# Redesigning a nanobody against SUS1

The target is the transcription and mRNA export factor SUS1 from Tremellomycetes.

Target sequence: MSQTTTPDEATLNAIRQRLMETGDWERIQKLLRAHLEESGWVDDLKDLAKERARAQEMPNLEALVKEISENAAGMVNESVRRDVTVEIESVLDREVDQA

Starting nanobody, numbered sequentially along the chain: QVQLQESGGGLVQAGGSLRLSCAASGSTSSIFYTGWYRQAPGKLRELVAAIFDDGSTKYADSVKGRFTISRDNAKNTVYLQMNSLKAEDTAVYYCNAIQISVGGVFDYWGQGTQVTVSS

All structures and binding outcomes here are a model's predictions of the interface, not measurements.

## Design 1

Phe32His + Phe52Val replaced two aromatic rings on the nanobody. Phe32, in CDR1, had rested against Lys46, Ala49 and Lys50 on a target helix, and Phe52, in CDR2, against Lys50 and Ala53.

The modelled interface deteriorated, so the starting sequence remained the template, the best design so far. The variant had no reliable pose. A more polar ring and a smaller side chain may have covered the alanines and lysine stems less well.

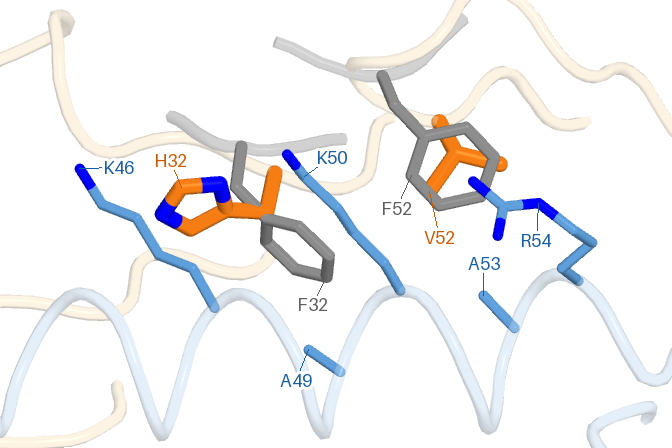
Phe32His + Phe52Val near the target's Lys46, Ala49, Lys50 and Ala53, with old side chains in gray, new ones in orange and target residues in blue. Each close-up shows one of several predicted models, with close polar atoms joined by dashes; a bond that most other predictions lack is treated as absent in the text.

## Design 2

Phe32Tyr + Phe52Trp + Asp53Tyr enlarged the same two rings and added a third. Asp53, in CDR2, had formed salt bridges with the target's Lys46 and Lys50.

This design scored below the template, and the model could not place it with confidence. Removing an acid from between two lysines is a plausible cost, though crowding by the rings could also have contributed.

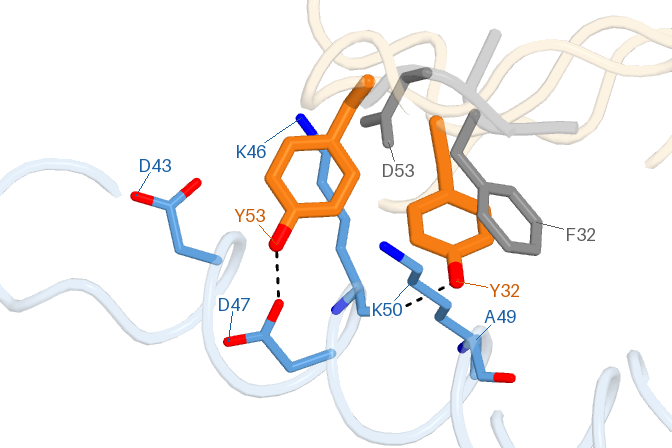
Phe32Tyr and Asp53Tyr beside the target's Lys46, Ala49 and Lys50.

## Design 3

Tyr33Phe + Lys58Val came next. Tyr33, in CDR1, had only grazed the target's Leu61. Lys58, in CDR2, had hydrogen-bonded to the target backbone at Ala53 and Gln56, where a helix gives way to a loop, and leaned on Glu57.

By the model, the variant was less likely to bind, and its position was uncertain. Valine has neither lysine's reach nor its amino group, so losing the backbone bonds is a likely explanation.

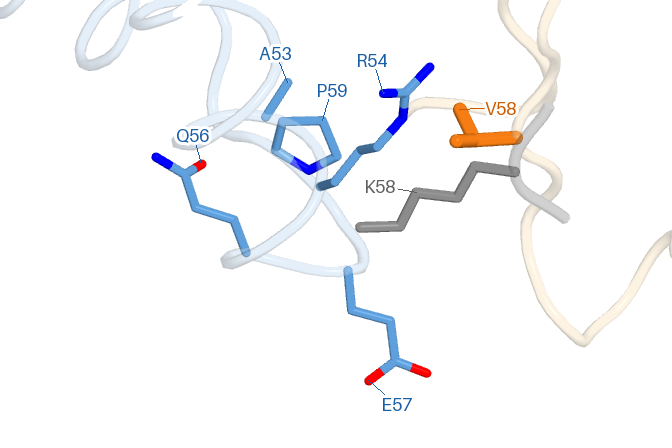
Lys58Val near the target's Ala53, Gln56 and Glu57.

## Design 4

Phe32Tyr + Ser56Thr made two small additions: a hydroxyl on the ring facing the target's Lys46, Ala49 and Lys50, and a methyl on the CDR2 serine that hydrogen-bonded to the target's Arg54.

The pair underperformed in silico. No dependable pose emerged to show why, but one or both sites may be sensitive to even conservative swaps.

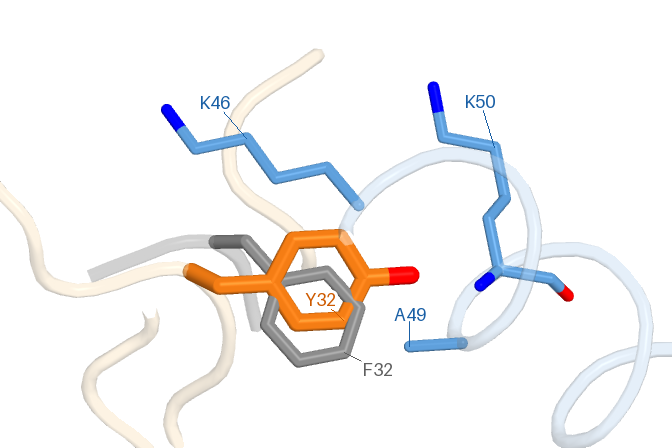
Phe32Tyr against the target's Lys46, Ala49 and Lys50.

## Design 5

Ser29Phe + Lys58Ala enlarged a CDR1 residue with no consistent target contact and cut back the lysine that bonded to the target backbone at Ala53 and Gln56.

The modelled interaction got weaker, with no convincing pose. As in design 3, the lost lysine is a reasonable suspect, although both times it had a companion swap.

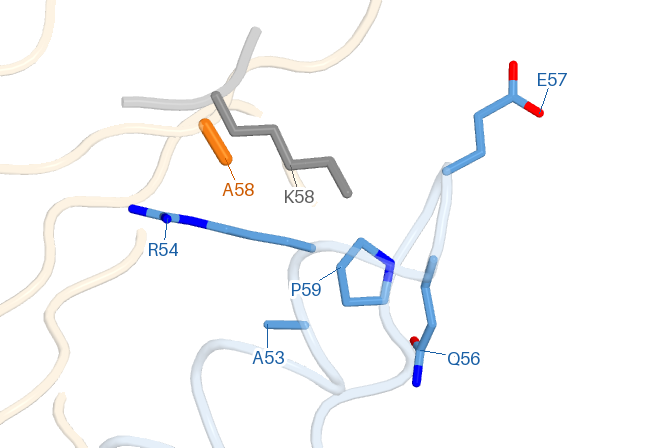
Lys58Ala near the target's Ala53, Gln56 and Glu57.

## Design 6

Asp54Ser + Ile98Arg + Ser101Ala spanned two loops. In CDR2, Asp54 had made salt bridges with the target's Lys50 and Arg54. In CDR3, Ile98 had brushed the target's Leu61 and Leu64, and Ser101 its Trp41 and Val42.

The result scored below the template and could not be placed reliably. Removing an acid from a basic patch and putting a charge beside leucines could each have hurt.

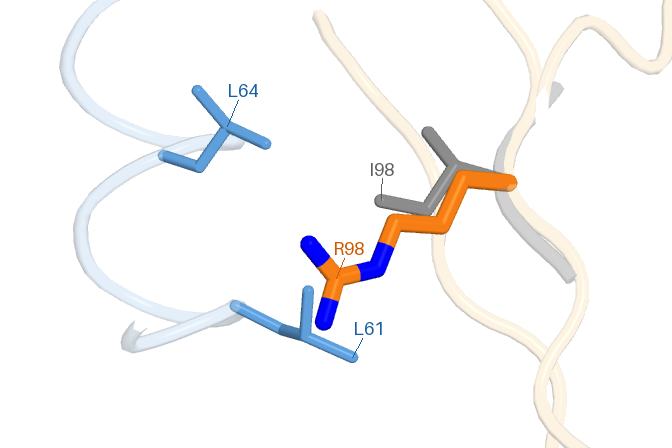
Ile98Arg overlaid on the template's pose, near the target's Leu61 and Leu64.

## Design 7

Val102Ser + Val105Ile + Asp107Val all fell in CDR3. Val102 had sat against the target's Arg33, Leu36, Glu37, Trp41 and Val42. Val105 had touched the target's Val65 and Ile68, while Asp107 only skimmed Val65.

The modelled interface improved, and this became the template. Ser102 kept contact with Arg33 and Glu37 and added a hydrogen bond to the glutamate. Ile105 lay against Ile68 and Ser69, and Val107 against Val65. The trio probably matched the surface better, with a hydroxyl by the charged residues and hydrocarbon by the nonpolar ones, but the credit cannot be divided.

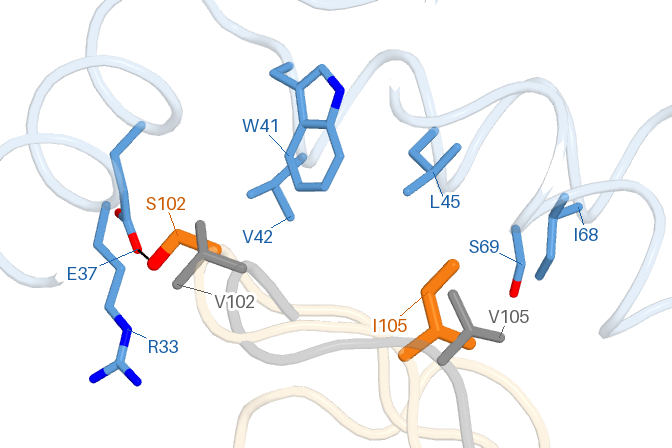
Val102Ser and Val105Ile with the target's Arg33, Glu37, Ile68 and Ser69.

## Design 8

Phe52Trp + Ile100Phe added bulk at two sites. In the new template, Phe52 touched the target's Ala53, and Ile100, in CDR3, nestled against its Leu45 and Lys46.

The modelled interaction got much weaker, and no trustworthy pose was found. One or both larger rings may not have fitted against the helix.

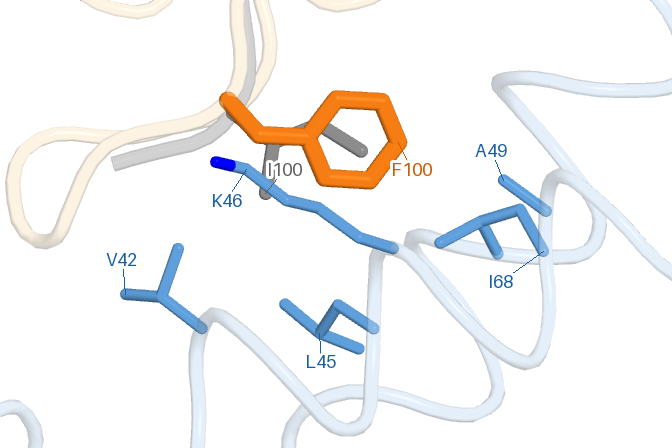
Ile100Phe beside the target's Leu45, Lys46 and Ile68.

## Design 9

Phe52Asn + Val107Pro exchanged the ring on the target's Ala53 for a small amide, and the valine on its Val65 for proline.

The design scored level with the template, which was kept. Pro107 still covered Val65, while Asn52 made no lasting contact. This suggests that the ring at 52 contributed little here, unless the proline offset its loss.

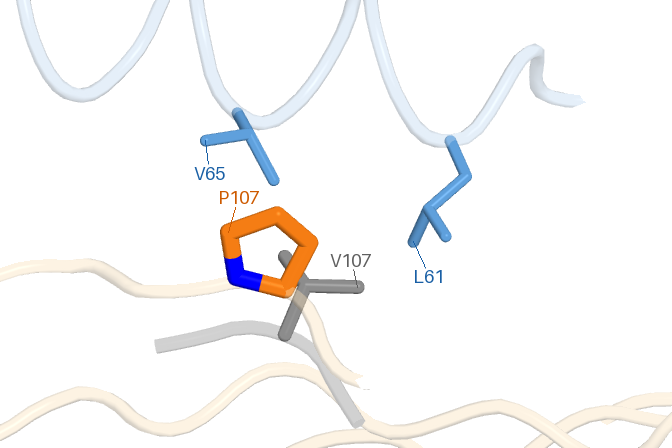
Val107Pro near the target's Leu61 and Val65.

## Design 10

Asp54Lys + Ser102Leu altered two polar contacts: Asp54's salt bridge to the target's Arg54, and Ser102's hydrogen bond to its Glu37.

By the model, this variant was far less likely to bind, and it lacked a credible pose. Lysine would bring positive charge to an already positive patch, and leucine would add bulk while giving up the hydrogen bond. Either could account for the drop.

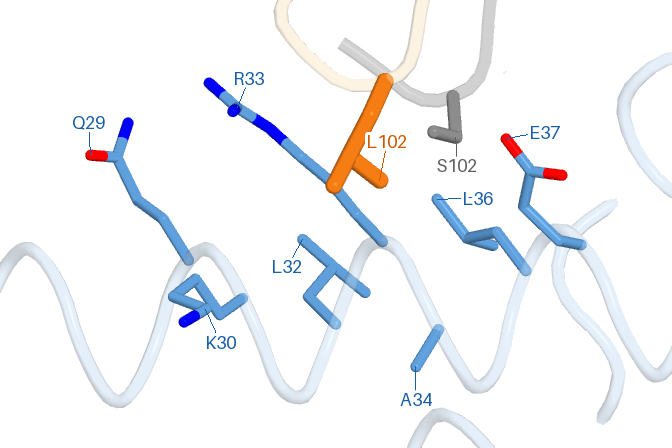
Ser102Leu overlaid on the template's pose, near the target's Arg33, Leu36 and Glu37.

## Design 11

Asp54Trp + Ser56Tyr put aromatics in place of two CDR2 residues that held the target's Arg54, one by a salt bridge and the other by a hydrogen bond.

The modelled interface deteriorated. Trp54 lay on the target's Lys50, and Tyr56 scarcely reached Arg54. Lys58 picked up contacts with the target's Glu57, including a backbone hydrogen bond, but Lys50 lost its contact with Phe32 and its salt bridge with Asp53. The new contacts apparently did not repay the lost polar pairings.

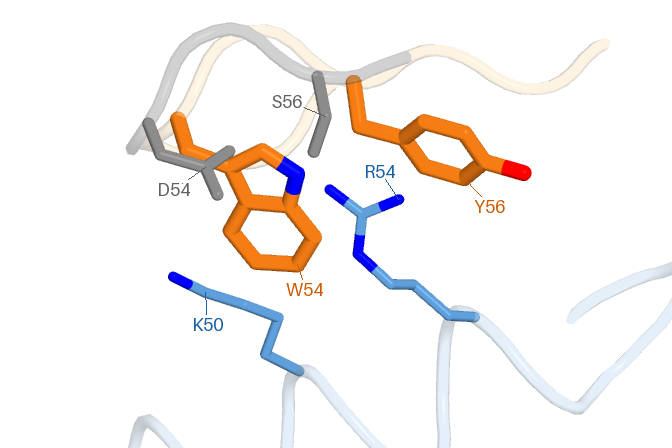
Asp54Trp + Ser56Tyr facing the target's Lys50 and Arg54.

## Design 12

Phe32Gln + Asn96Asp replaced the ring over the target's Lys46, Ala49 and Lys50, and charged a CDR3 residue that rested on its Leu61.

The variant underperformed badly in silico, and the model settled on no clear pose. Both swaps increased polarity against hydrocarbon surfaces, which may have made them costly to bury.

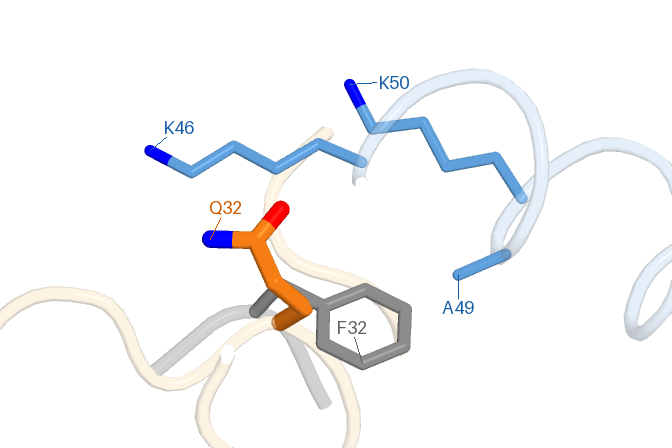
Phe32Gln by the target's Lys46, Ala49 and Lys50.

## Design 13

Phe52Ile + Gly103Arg changed the ring on the target's Ala53 and a CDR3 glycine that only just reached its Arg33.

This pair outperformed the template in silico and replaced it. Ile52 touched the target's Lys50, Ala53 and Arg54. Ser56 and Lys58 also settled against Arg54, and Phe32 reached the target's Ile68, although Lys58 lost its backbone bond to Ala53. Arg103 lay against Arg33 despite their like charges. Closer packing around CDR2 may explain the gain, but neither swap was tested alone.

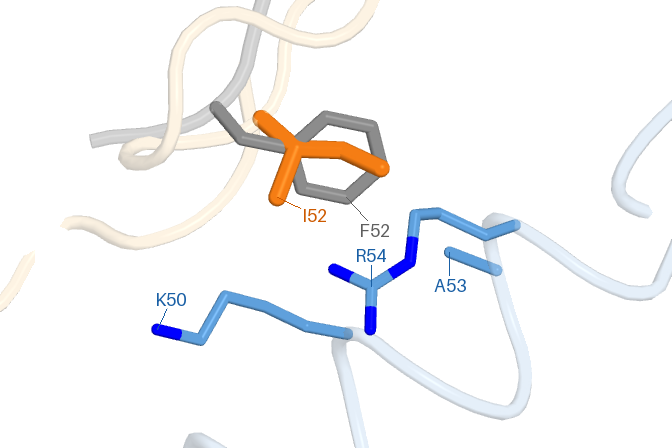
Phe52Ile against the target's Lys50, Ala53 and Arg54.

## Design 14

Lys58Asp + Arg103Ser removed two positive charges. Lys58 now bonded to the target backbone at Arg54 and Gln56 and leaned on Arg54 and Pro59, while Arg103 lay beside the target's Arg33.

The modelled interaction got weaker. Asp58 made only glancing contact with Pro59, as did Ser103 with Arg33. Ile98 gained the target's Val65, but Phe32, Ile52 and Ser56 lost their contacts with its Ile68, Ala53 and Arg54, respectively. Any relief of repulsion at 103 seems to have been outweighed by lost packing and backbone bonds.

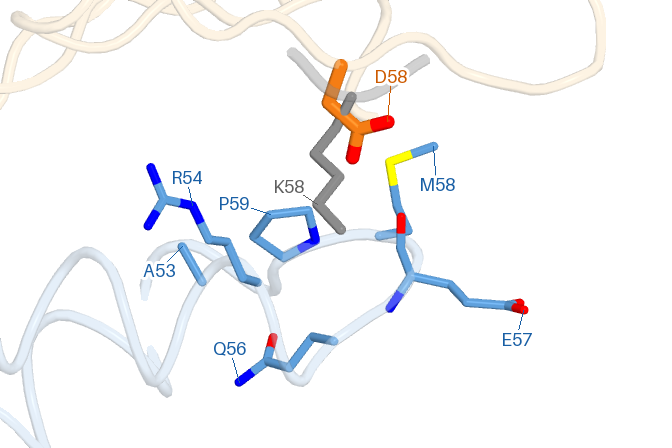
Lys58Asp near the target's Arg54, Gln56 and Pro59.

## Design 15

Ser30Gly + Asp53Glu trimmed a CDR1 serine that grazed the target's Lys46 and lengthened an acid that, in this template, formed a salt bridge only with its Lys50.

The modelled interface improved, and both swaps were carried forward. Glu53 bridged to both lysines and lay along Lys50, while Asp54 lost its packing on that residue. Gly30 remained at the fringe. Glutamate's extra reach is the likelier cause, though glycine may have helped the loop adjust.

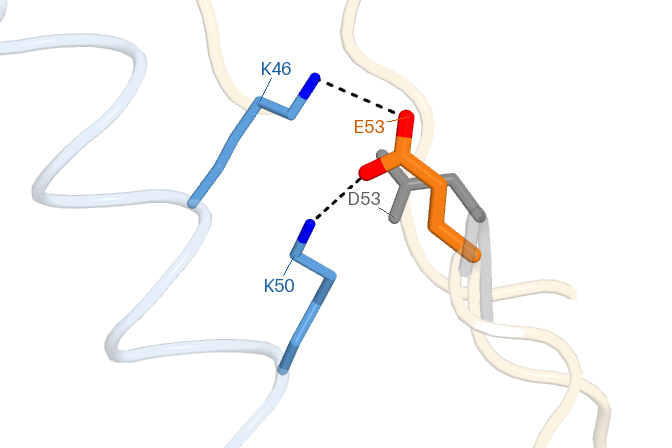
Asp53Glu with the target's Lys46 and Lys50.

## Design 16

Phe32Pro + Ile98Leu + Gln99Arg touched CDR1 and CDR3. Phe32 had rested on the target's Ala49, Lys50 and Ile68, and Ile98 on its Leu61. Gln99 had no regular partner.

The predicted interaction was essentially unchanged, and the template stayed. Pro32 kept Ala49 and Lys50, Leu98 made only light contacts, and Arg99 found no steady partner. Tyr33 gained the target's Leu61 and Leu64 and a backbone bond to its Pro59, while Glu53 lost the target's Lys46 and Ile105 its Leu45. Gains and losses seem to have cancelled, and an aromatic at 32 was not essential in this setting.

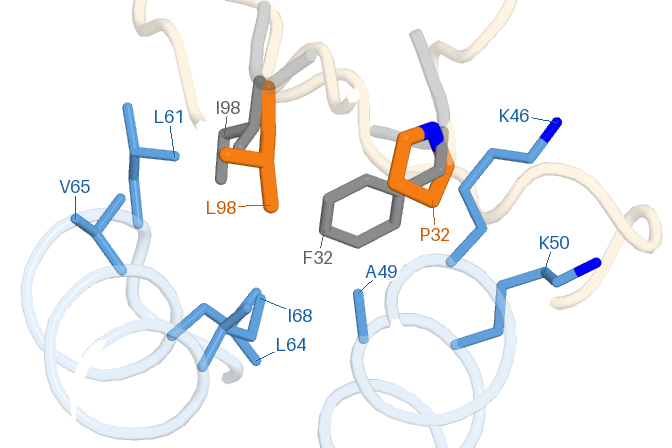
Phe32Pro and Ile98Leu near the target's Ala49, Lys50, Leu61 and Ile68.

## What the predictions favor

Design 15 was the best overall. It scored far above the start, with a moderately confident predicted interface, and carried Ser30Gly + Phe52Ile + Asp53Glu + Val102Ser + Gly103Arg + Val105Ile + Asp107Val.

Final sequence: QVQLQESGGGLVQAGGSLRLSCAASGSTSGIFYTGWYRQAPGKLRELVAAIIEDGSTKYADSVKGRFTISRDNAKNTVYLQMNSLKAEDTAVYYCNAIQISSRGIFVYWGQGTQVTVSS

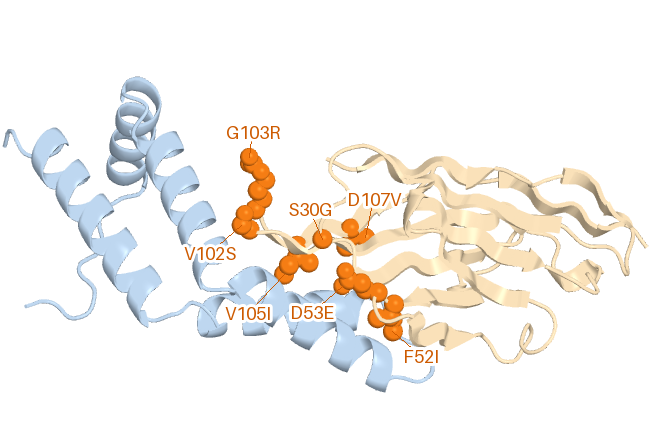
The final complex, with the target in pale blue, the nanobody in pale orange and side chains that differ from the start as orange spheres.

Because swaps always came in groups, each preference is an inference. Opposite the target's Lys46, Lys50 and Arg54, the predictions favor acids: glutamate at nanobody position 53 and aspartate at 54, with a small serine at 56. They also favor Lys58, which reaches the target backbone at the end of that helix. Every design that replaced it scored lower.

Nonpolar side chains carry much of the rest. The model favors isoleucine at 52 by the target's Ala53, at 100 by Leu45 and at 105 by Ile68, with valine or proline at 107 on Val65. Phenylalanine or proline at 32 covers the target's Ala49, while the nanobody's Asn96, Ile98 and Trp109 surround Leu61. At the charged edge, serine at 102 suits the target's Glu37, and arginine at 103 is tolerated beside its Arg33.

The predictions argue against removing or reversing the CDR2 acids, placing charges beside the target's Leu61, adding polar groups at 32, and using bulkier residues such as tryptophan at 52, phenylalanine at 100 or leucine at 102.